A binding site that mixes acidic and basic side chains with exposed aromatic rings poses a chemical problem: a binder must cover the oily parts without stranding charges or pushing like charges together. The target here, an ABM domain-containing protein from Rhodobacterales, presented such a surface to an antibody Fv. Every structure and binding effect described below was computed rather than measured.

Target sequence: MEDTMSELSIFATIRPKPEHRADALAAIHSVLDATRAEPGCRRFELNVDAGADDALYLVETWQDDAALETHYAQDYIREVFAAYETWLTEPVQIVRMRREG

Starting Fv: VH: QVQLVQSGGGVVQPRRSLRLSCAASGFTFSDYDMHWVRQAPGKGLEWVAVIRAKEGNTYYADSVKGRFTVSRDNSKNTLYLQMNSLRAEDTSVYYCARMYEYFSYPPSSEYYIDTWGQGTLVTVSS VL: QPVLTQPPSASGSPGQRVTISCSGSSSDLVLYFVNWYQQLPGTAPKLLIYSNNQRPSGVPDRFSGSKSGTSASLAISGLQSEDEAVYYCAAWEISEWSGPVFGGGTKLTVL

This is the structural model for those sequences.
């Protein structure tokens, strides 16, 4: 069993420009399988707002800090973050969390 | 050989303006993000500004926002820093600096400065 | 953005190993890539370590970097008199569009 005491949960908020929402959505879809296959990835879920907000949300769980660092070092992730500067209204907001319950 | 040669420093009075220049050679200047970093006498390094190669977006440290403007002229391979409303605390050696990533489609999000100019002293005093 | 804290000084004798720390104040460094720069007296900074632990071409392998949790470290083994310099850590986050934050610098003296 994996050590959940070092486990890291991530909630990311992605706010695309209206004309680029489809671009951001497609890019995240394109990395889902590769991300989920990373050895330290325990959860990687793309969500959209249930209401009318155009925001995109990622709900993630990583084995530990090193797993998340390895994820950010992947070329396919770096390419997405580079494109975000063109597509988003603001930088991705990333909240680091530890599971409490 | 990658080179960044700086000019334009000097002594100026408070609330005056000064423009720094940084001439680039040995690489395709238009492909690279360019930064300004400063160092007050006897103090550490402080990031000041960046101008992106892609789309020309600019970003500034809070300490200079609204007073400094970074710009580039790709036809002259030259980076500029326009410094307005200068204050005593702006006294520093100013370095121009090249970002590692040079692709218009960069595969890397690792951002580090790989080349620095020689530095230009700006002294703001009455 | 994090505040990066470094000891203001460090020292060691030739041939020994020294480490220089870089700590994030209220922010976790896990979302940041850490770089190290060497500034010899009277010169511009020079890149020493990038992406936490990578050495650019021409940097000896006696320089190494590491990062864990809220802190990063530069280690210099086989210390030499020419290593006397100021060392700066810098942190850069993948999602940010601005530039790095620098630590205050550590003056290394070789005794």
């Amino acid at each position: 069993m994996e050590d959940t005491m070092s486990e890291l949960s991530i909630f990311a908020t992605i706010r695309p420009k209206p004309e680029h929402r489809a671009d951001a959505l497609a890019a995240i879809h394109s990395v889902l399988d590769a991300t989920r296959a990373e050895p330290g990835c325990r959860r990687f879920e793309l969500n959209v707002d249930a209401g009318a907000d155009d925001a995109l949300y990622l709900v993630e769980t990583w084995q530990d800090d090193a797993a998340l660092e390895t994820h950010y070092a992947q070329d396919y992730i770096r390419e997405v973050f580079a494109a975000y500067e063109t597509w988003l209204t603001e930088p991705v907001q990333i909240v680091r969390m530890r599971r409490e319950g | 050989q990658v080179q960044l040669v700086q000019s334009g420093g000097g002594v100026v009075q408070p609330r005056r303006s000064l423009r720094l220049s940084c001439a680039a050679s040995g690489f395709t200047f238009s492909d690279y993000d360019m930064h300004w970093v400063r160092q007050a006498p006897g103090k550490g390094l402080e990031w000041v500004a960046v101008i992106r190669a892609k789309e020309g977006n600019t970003y500034y440290a809070d300490s200079v926002k609204g007073r400094f403007t970074v710009s580039r002229d790709n036809s002259k391979n030259t980076l500029y820093l326009q410094m307005n409303s200068l204050r005593a605390e702006d006294t520093s050696v100013y370095y121009c600096a090249r970002m590692y990533e040079y692709f218009s489609y960069p595969p890397s999000s690792e951002y580090y400065i790989d080349t620095w100019g020689q530095g230009t002293l700006v002294t703001v005093s009455s | 953005q994090p505040v990066l804290t470094q000891p203001p000084s460090a020292s060691g004798s030739p041939g020994q190993r020294v480490t220089i720390s870089c700590s994030g104040s209220s922010s976790d460094l896990v979302l940041y890539f850490v770089n190290w720069y060497q500034q010899l007296p009277g010169t511009a900074p020079k890149l020493l370590i990038y992406s936490n632990n990578q050495r650019p071409s021409g940097v000896p392998d006696r320089f190494s970097g590491s990062k864990s949790g809220t802190s990063a470290s530069l280690a210099i083994s086989g210390l030499q008199s020419e290593d006397e310099a100021v060392y700066y850590c810098a942190a850069w986050e993948i999602s940010e569009w601005s530039g790095p934050v620098f630590g205050g610098g550590t003056k290394l003296t070789v005794l």

Numbering is sequential along each chain. H: and L: mark the binder's heavy and light chains, and unprefixed residues belong to the target. Each design was made from, and compared with, the best one so far, called the baseline.

The first design was H:N57V/H:P107S. H:Asn57 in CDR-H2 had grazed Glu85, and H:Pro107 in CDR-H3 had grazed Asp75 and Glu79. Bearing these replacements, the binder was predicted to bind less strongly. The valine found no steady partner, the serine brushed Arg78 and Ala82, and H:Glu55 and L:Phe33 lost their contacts with Thr86 and Tyr72, respectively. Removing a hydrogen-bonding side chain at H:57 may have mattered, but the replacements were not separated.

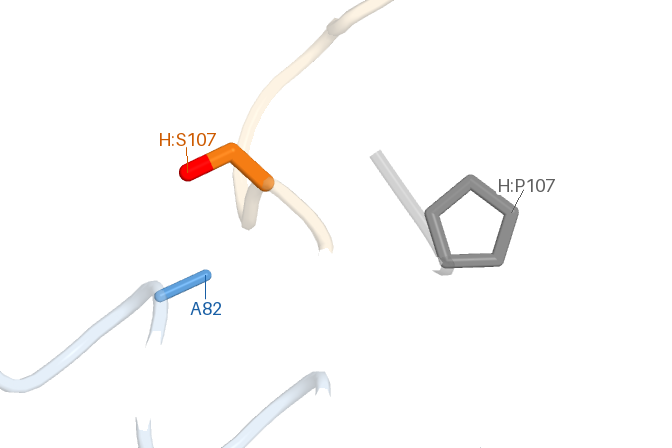
H:P107S near Ala82, with the old binder overlaid on the new pose; close-ups show old side chains in gray, new ones in orange and target residues in blue. Throughout, dashed lines are the polar contacts of just the one model drawn; only those that persist from model to model count as bonds in the text.

H:S108T added a methyl group to a CDR-H3 serine that lightly touched Arg78. With it, computed binding came out about equal to the baseline, and it was not kept. The threonine skimmed Asp75 and Arg78, while H:Pro107 settled against Asp75, suggesting a peripheral position with room to spare.

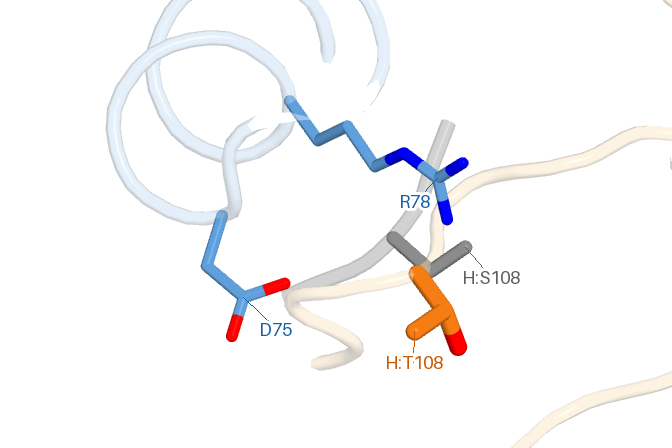
H:S108T beside Asp75 and Arg78.

H:N57R lengthened the CDR-H2 side chain that had only just reached Glu85. Predicted binding improved, and this design became the baseline. The arginine hydrogen-bonded to the backbone of Glu85 and Leu88, and H:Lys54 engaged Glu85 and the Ala82 backbone. In exchange, H:Glu55 released Thr86 and H:Tyr59 released Glu85. A long donor able to reach backbone carbonyls apparently outweighed those losses and two new like-charge pairings, its own with Lys17 and that of H:Asp33 with Glu85.

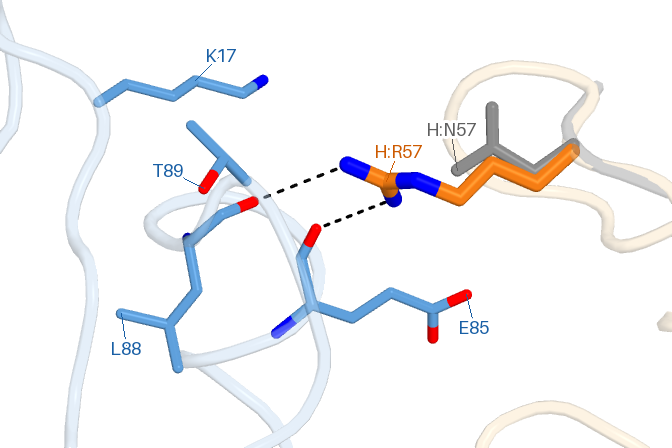
H:N57R with Lys17, Glu85, Leu88 and Thr89, the old binder overlaid on the new pose.

L:D28F/L:V30H/L:I94F introduced rings into the light chain. In CDR-L1, L:Asp28 had formed a salt bridge with Arg96, and L:Val30 had rested against Leu8, Asp65, Leu68 and Glu69. In CDR-L3, L:Ile94 had contacted Tyr72 and Phe81. This binder was predicted to bind far less strongly and could not be placed reliably on the target. Crowding and the lost charge were plausible causes, though no contacts were available to confirm either.

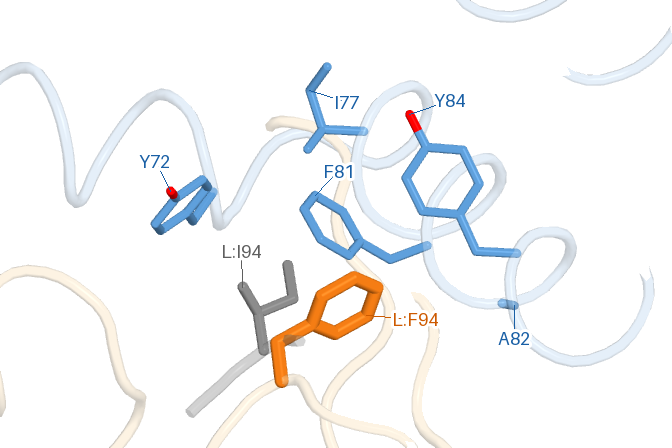
L:I94F overlaid on the baseline pose among Tyr72, Ile77, Phe81, Ala82 and Tyr84.

H:Y102D/H:E110P altered two CDR-H3 neighbours of Arg78: H:Tyr102 had brushed it, and H:Glu110 had formed a salt bridge with it. Modelled binding came out level with the baseline, which stayed. The aspartate made no lasting contact, the proline grazed Arg78, and H:Phe103 moved against Ala82. The salt bridge seemed dispensable, or at least replaceable by packing.

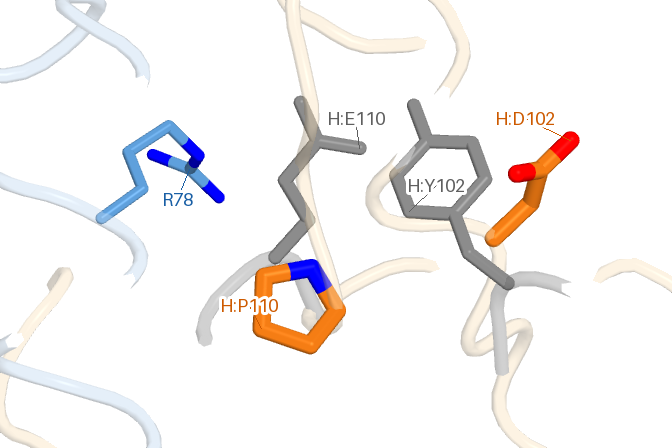
H:Y102D/H:E110P near Arg78.

H:R57N/L:S95F/L:W97Y reverted the backbone-binding arginine and changed two CDR-L3 residues. L:Ser95 had touched Val92 and hydrogen-bonded to its backbone, while L:Trp97 had lain across Glu85 and the loop from Leu88 to Pro91. Predicted binding deteriorated sharply, leaving no trustworthy pose. All three positions had made contacts, so none could be blamed alone.

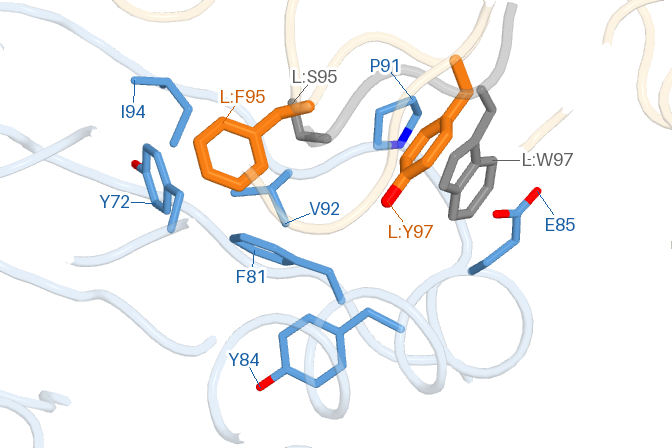
L:S95F/L:W97Y with Tyr72, Phe81, Tyr84, Glu85, Pro91, Val92 and the target's Ile94.

L:D28N/L:S95I/L:W97F kept that arginine but neutralized the partner of Arg96, removed the hydroxyl beside Val92 and shrank the ring on the target loop. Bearing these replacements, the binder was expected to bind much less strongly. Its placement was uncertain, but the result suggested that H:Arg57 could not make up for disturbing these light-chain contacts.

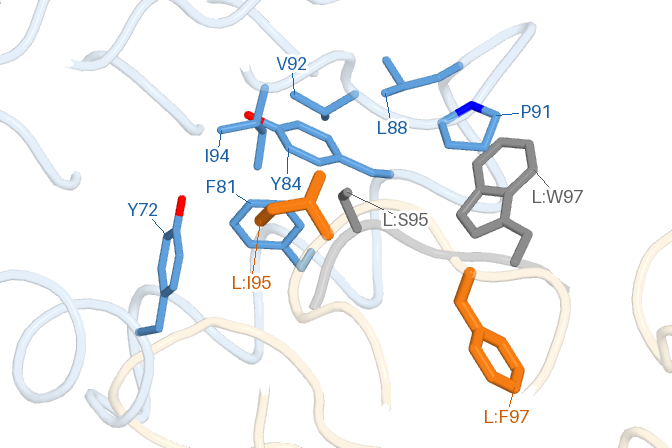
L:S95I/L:W97F overlaid on the baseline pose near Phe81, Tyr84, Leu88, Pro91 and Val92.

H:Y102E/L:D28W put an acid where tyrosine had skimmed Arg78, and an indole where aspartate had paired with Arg96. Computed binding came out far weaker than for the baseline, with no dependable pose. Since an acid at H:102 had been tolerated earlier, the bulky, uncharged tryptophan was the likelier cause.

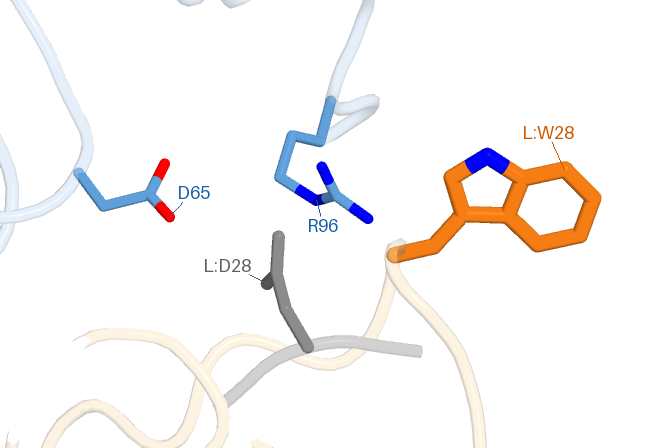
L:D28W overlaid on the baseline pose beside Asp65 and Arg96.

L:D28L changed only that aspartate, which sat near the like-charged Asp65 as well as its partner Arg96. Predicted binding deteriorated. Leucine still leaned on Arg96 but could not form a salt bridge. A negative charge here was apparently worth more than relief from any repulsion by Asp65.

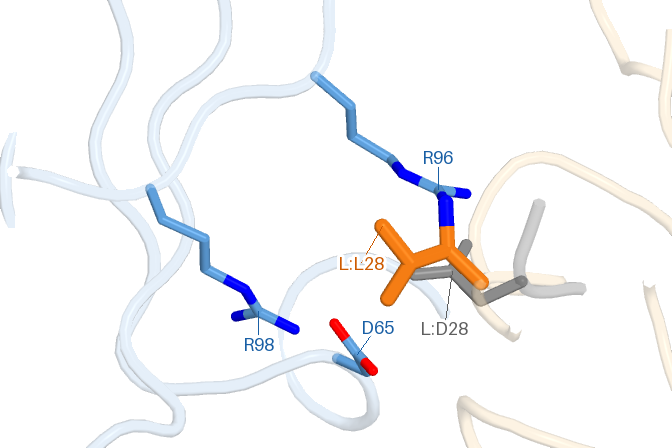
L:D28L with Asp65, Arg96 and Arg98.

Next came H:D33S/H:P107S/L:I94V. H:Asp33 in CDR-H1 had been close to Glu85, H:Pro107 had no steady partner in this baseline, and L:Ile94 had pressed against Tyr72 and Phe81. This binder was predicted to bind more strongly, and all three replacements entered the baseline. Neither serine held a contact, the smaller valine kept Tyr72, and H:Arg52 lost its packing against Glu85. Removing an acid beside Glu85 offered a reasonable explanation, although no design isolated it.

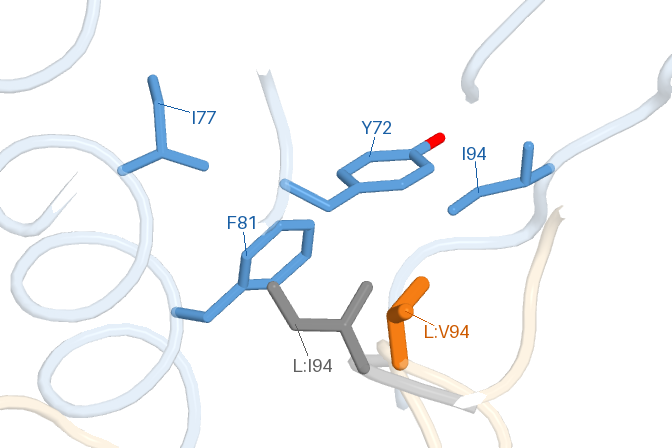
L:I94V among Tyr72, Ile77, Phe81 and the target's Ile94.

H:K54R/H:Y102K/L:W97M touched three binder loops. H:Lys54 had contacted Glu85 and the Ala82 backbone, H:Tyr102 now hydrogen-bonded to Glu79, and L:Trp97 still covered Leu88 to Pro91. With these replacements, modelled binding came out much weaker, and no reliable complex emerged. Flexible methionine may have been a poor substitute for a broad, flat indole, but the other changes could have contributed.

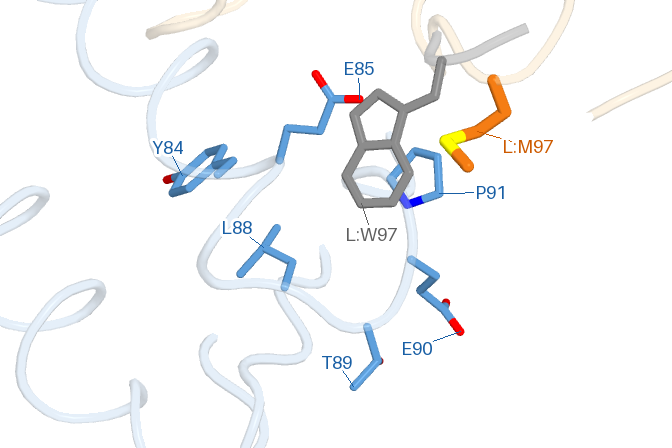
L:W97M overlaid on the baseline pose with Tyr84, Glu85 and Leu88 to Pro91.

H:S109Y/L:F33V added a ring at a CDR-H3 position with no steady contact and removed the CDR-L1 ring that lay against Tyr72. Predicted binding deteriorated greatly. The tyrosine met Arg78 and Ala82, with a backbone hydrogen bond to the former, but the valine did not hold Tyr72. Light-chain packing on Arg96 and the L:Ser95 hydrogen bond also disappeared. The added heavy-chain contacts seemingly could not offset a loosened light chain.

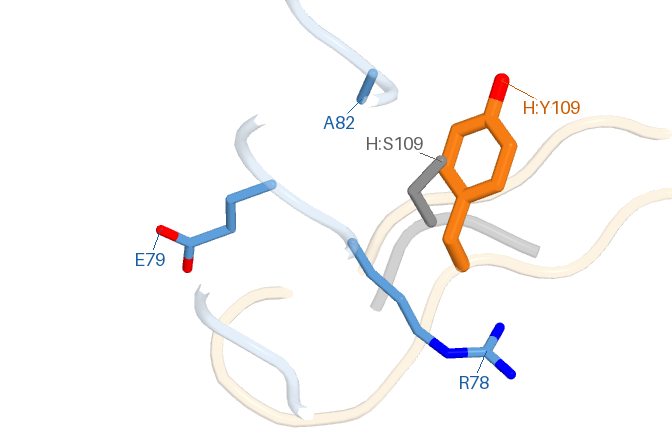
H:S109Y beside Arg78, Glu79 and Ala82.

H:E110A trimmed away the acid that lay against Arg78 in a salt bridge. Bearing alanine, the binder was predicted to bind with about unchanged strength, and the baseline stood. Alanine scarcely reached Arg78, but H:Phe103 closed onto Arg78 and Ala82, and the H:Ser109 backbone hydrogen-bonded to Arg78. L:Asp28 lost its packing on Arg96. Neighbouring CDR-H3 residues appeared able to compensate for the missing acid.

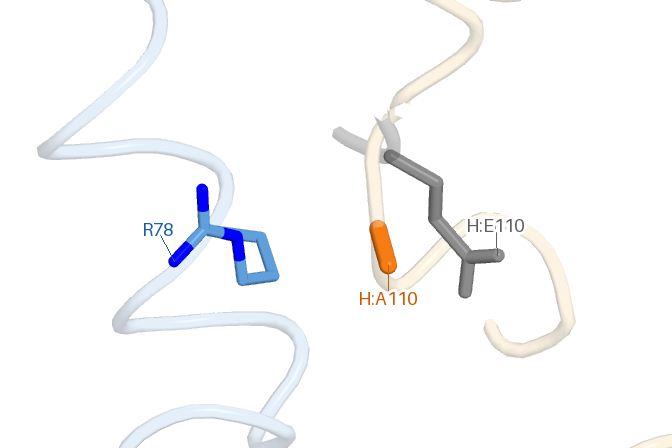
H:E110A beside Arg78.

H:E110Q/H:Y111R neutralized the same glutamate and replaced a tyrosine that had brushed Phe81 and Ala82. Computed binding came out far weaker than for the baseline. The glutamine grazed Arg78, the arginine found no stable partner, and L:Ser95 lost Val92, despite gains elsewhere at Ala82, Glu79 and Leu68. Because alanine had been tolerated at H:110, suspicion fell on exchanging a ring for a positive charge near nonpolar Phe81.

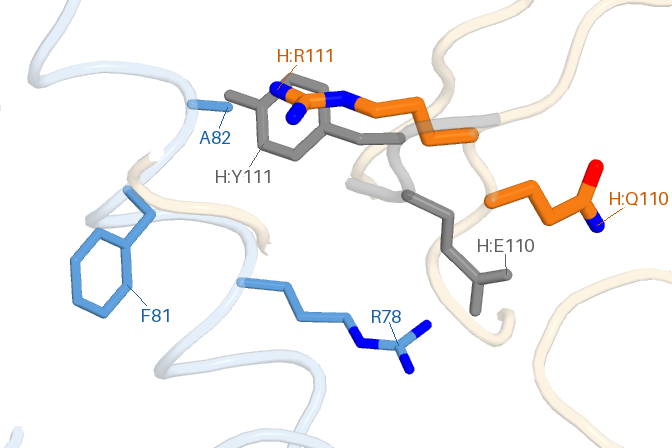
H:E110Q/H:Y111R with Arg78, Phe81 and Ala82.

H:E110Y/L:D28E changed the salt-bridge partners of both Arg78 and Arg96. Predicted binding remained comparable, and neither replacement was kept. The tyrosine lay against Arg78 and hydrogen-bonded to Asp75, while H:Pro106 and H:Ser109 gained contacts with Glu79 and Arg78, respectively. The glutamate touched Arg96 without a salt bridge. Its retained charge, or the new heavy-chain contacts, may have covered that loss.

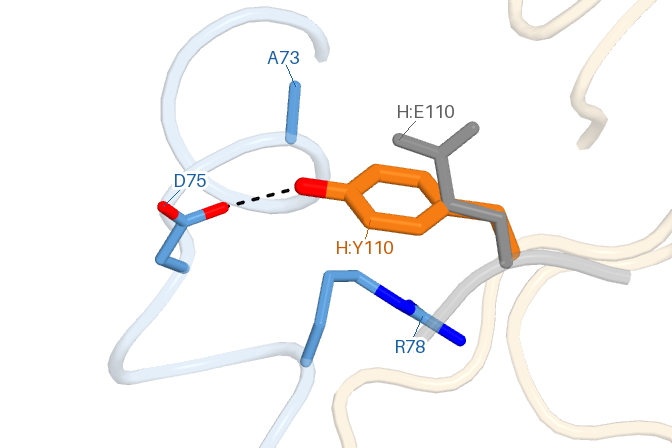
H:E110Y with Ala73, Asp75 and Arg78.

H:M99Q/H:Y102P replaced a CDR-H3 methionine with no steady target contact and the tyrosine bonded to Glu79. Bearing this pair, the binder was predicted to bind more strongly and became the baseline. Neither new residue held the target, and L:Asp28 lost packing on Arg96. However, H:Pro106 met Glu79, and H:Ser109 gained contact with Phe81 and a backbone-to-backbone hydrogen bond with Arg78. The benefit was probably indirect, perhaps a loop shape favored by proline's restricted backbone, though glutamine's share was unknown.

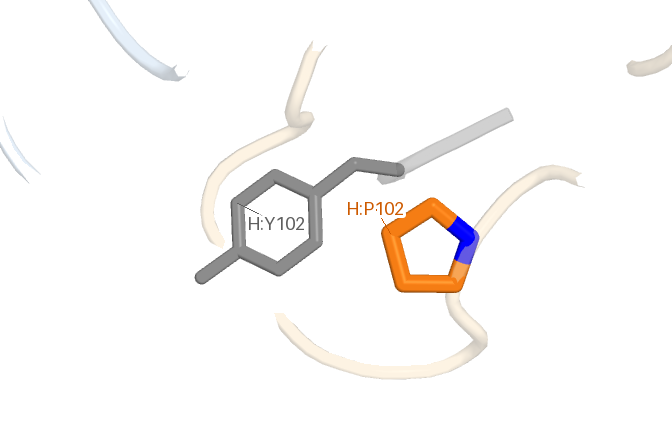
H:Y102P, the old binder overlaid on the new pose, with no target residue near enough to draw.

H:S107G/H:E110R removed a serine that skimmed Arg78, Glu79 and Ala82, and reversed the charge paired with Arg78. Modelled binding came out far weaker than for the baseline. The new arginine sat close to Arg78, and the glycine only grazed Glu79. H:Pro106 lost Glu79, H:Ser109 lost its bond to Arg78, and H:Lys54 came off Glu85. Charge repulsion, possibly compounded by glycine's flexibility, likely unsettled the loop.

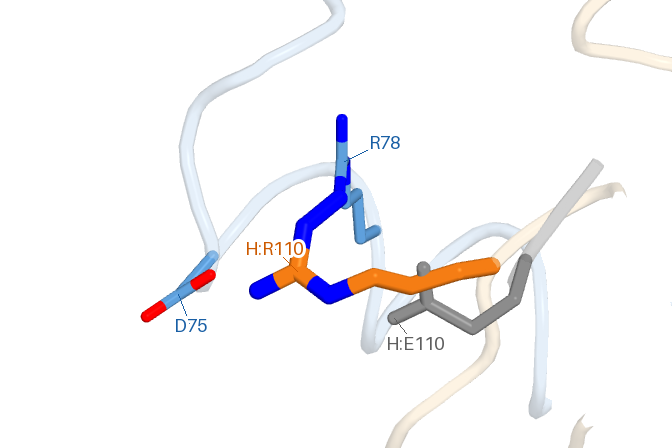
H:E110R near Asp75 and Arg78.

L:W97I changed only the tryptophan spanning Glu85 and Leu88 to Pro91. Predicted binding deteriorated severely, and the binder could not be positioned with confidence. Here the loss belonged to one position. Hydrophobicity alone was apparently insufficient, probably because a short, branched side chain could not cover the loop as the indole had.

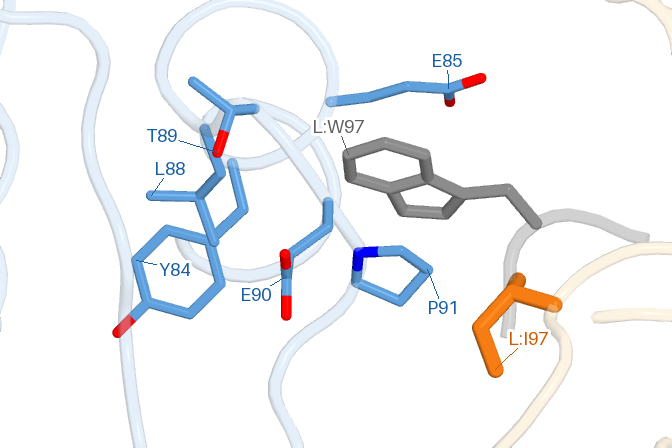
L:W97I overlaid on the baseline pose with Tyr84, Glu85 and Leu88 to Pro91.

The best design overall carried H:D33S/H:N57R/H:M99Q/H:Y102P/H:P107S/L:I94V. It was predicted to bind far more strongly than the starting Fv, through a confidently modelled interface.

Final Fv: VH: QVQLVQSGGGVVQPRRSLRLSCAASGFTFSDYSMHWVRQAPGKGLEWVAVIRAKEGRTYYADSVKGRFTVSRDNSKNTLYLQMNSLRAEDTSVYYCARQYEPFSYPSSSEYYIDTWGQGTLVTVSS VL: QPVLTQPPSASGSPGQRVTISCSGSSSDLVLYFVNWYQQLPGTAPKLLIYSNNQRPSGVPDRFSGSKSGTSASLAISGLQSEDEAVYYCAAWEVSEWSGPVFGGGTKLTVL

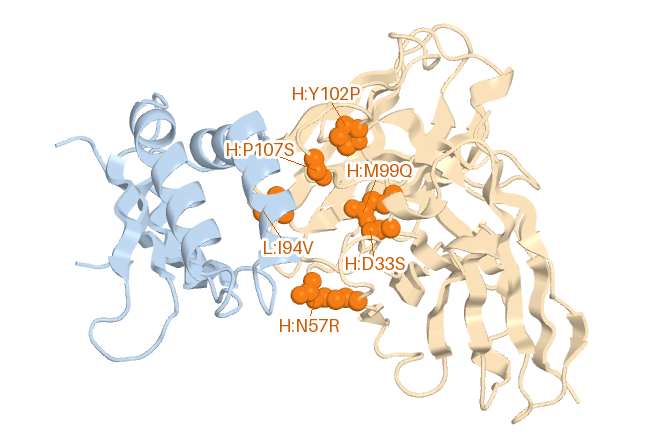
The whole final complex, with the target pale blue, the binder pale orange and side chains that differ from the start as orange spheres.

On the light chain, the predictions favored tryptophan at L:97 across the target loop and an acid at L:28 facing Arg96, both supported by single replacements. Less directly, they favored a small hydrogen-bonding serine at L:95 beside Val92, compact aliphatic residues at L:30 and L:94, and phenylalanine at L:33 against Tyr72. L:Leu31 on Tyr72 and the L:Lys67 salt bridge with Glu69 also formed part of the interface but were never varied.

On the heavy chain, the predictions favored long, basic side chains around Glu85: H:Arg57 and H:Lys54 reaching the target backbone, and the unvaried H:Arg52 pairing with the carboxylate. They also favored, within combined replacements, a neutral H:33 and a CDR-H3 shaped to bring H:Pro106 and H:Ser109 against the helix bearing Arg78. H:110 accepted an acid or several neutral residues. The changes to avoid were losing the L:97 indole or the L:28 charge and, with less certainty, adding bulk to the compact light-chain contacts or positive charge at H:110 and H:111.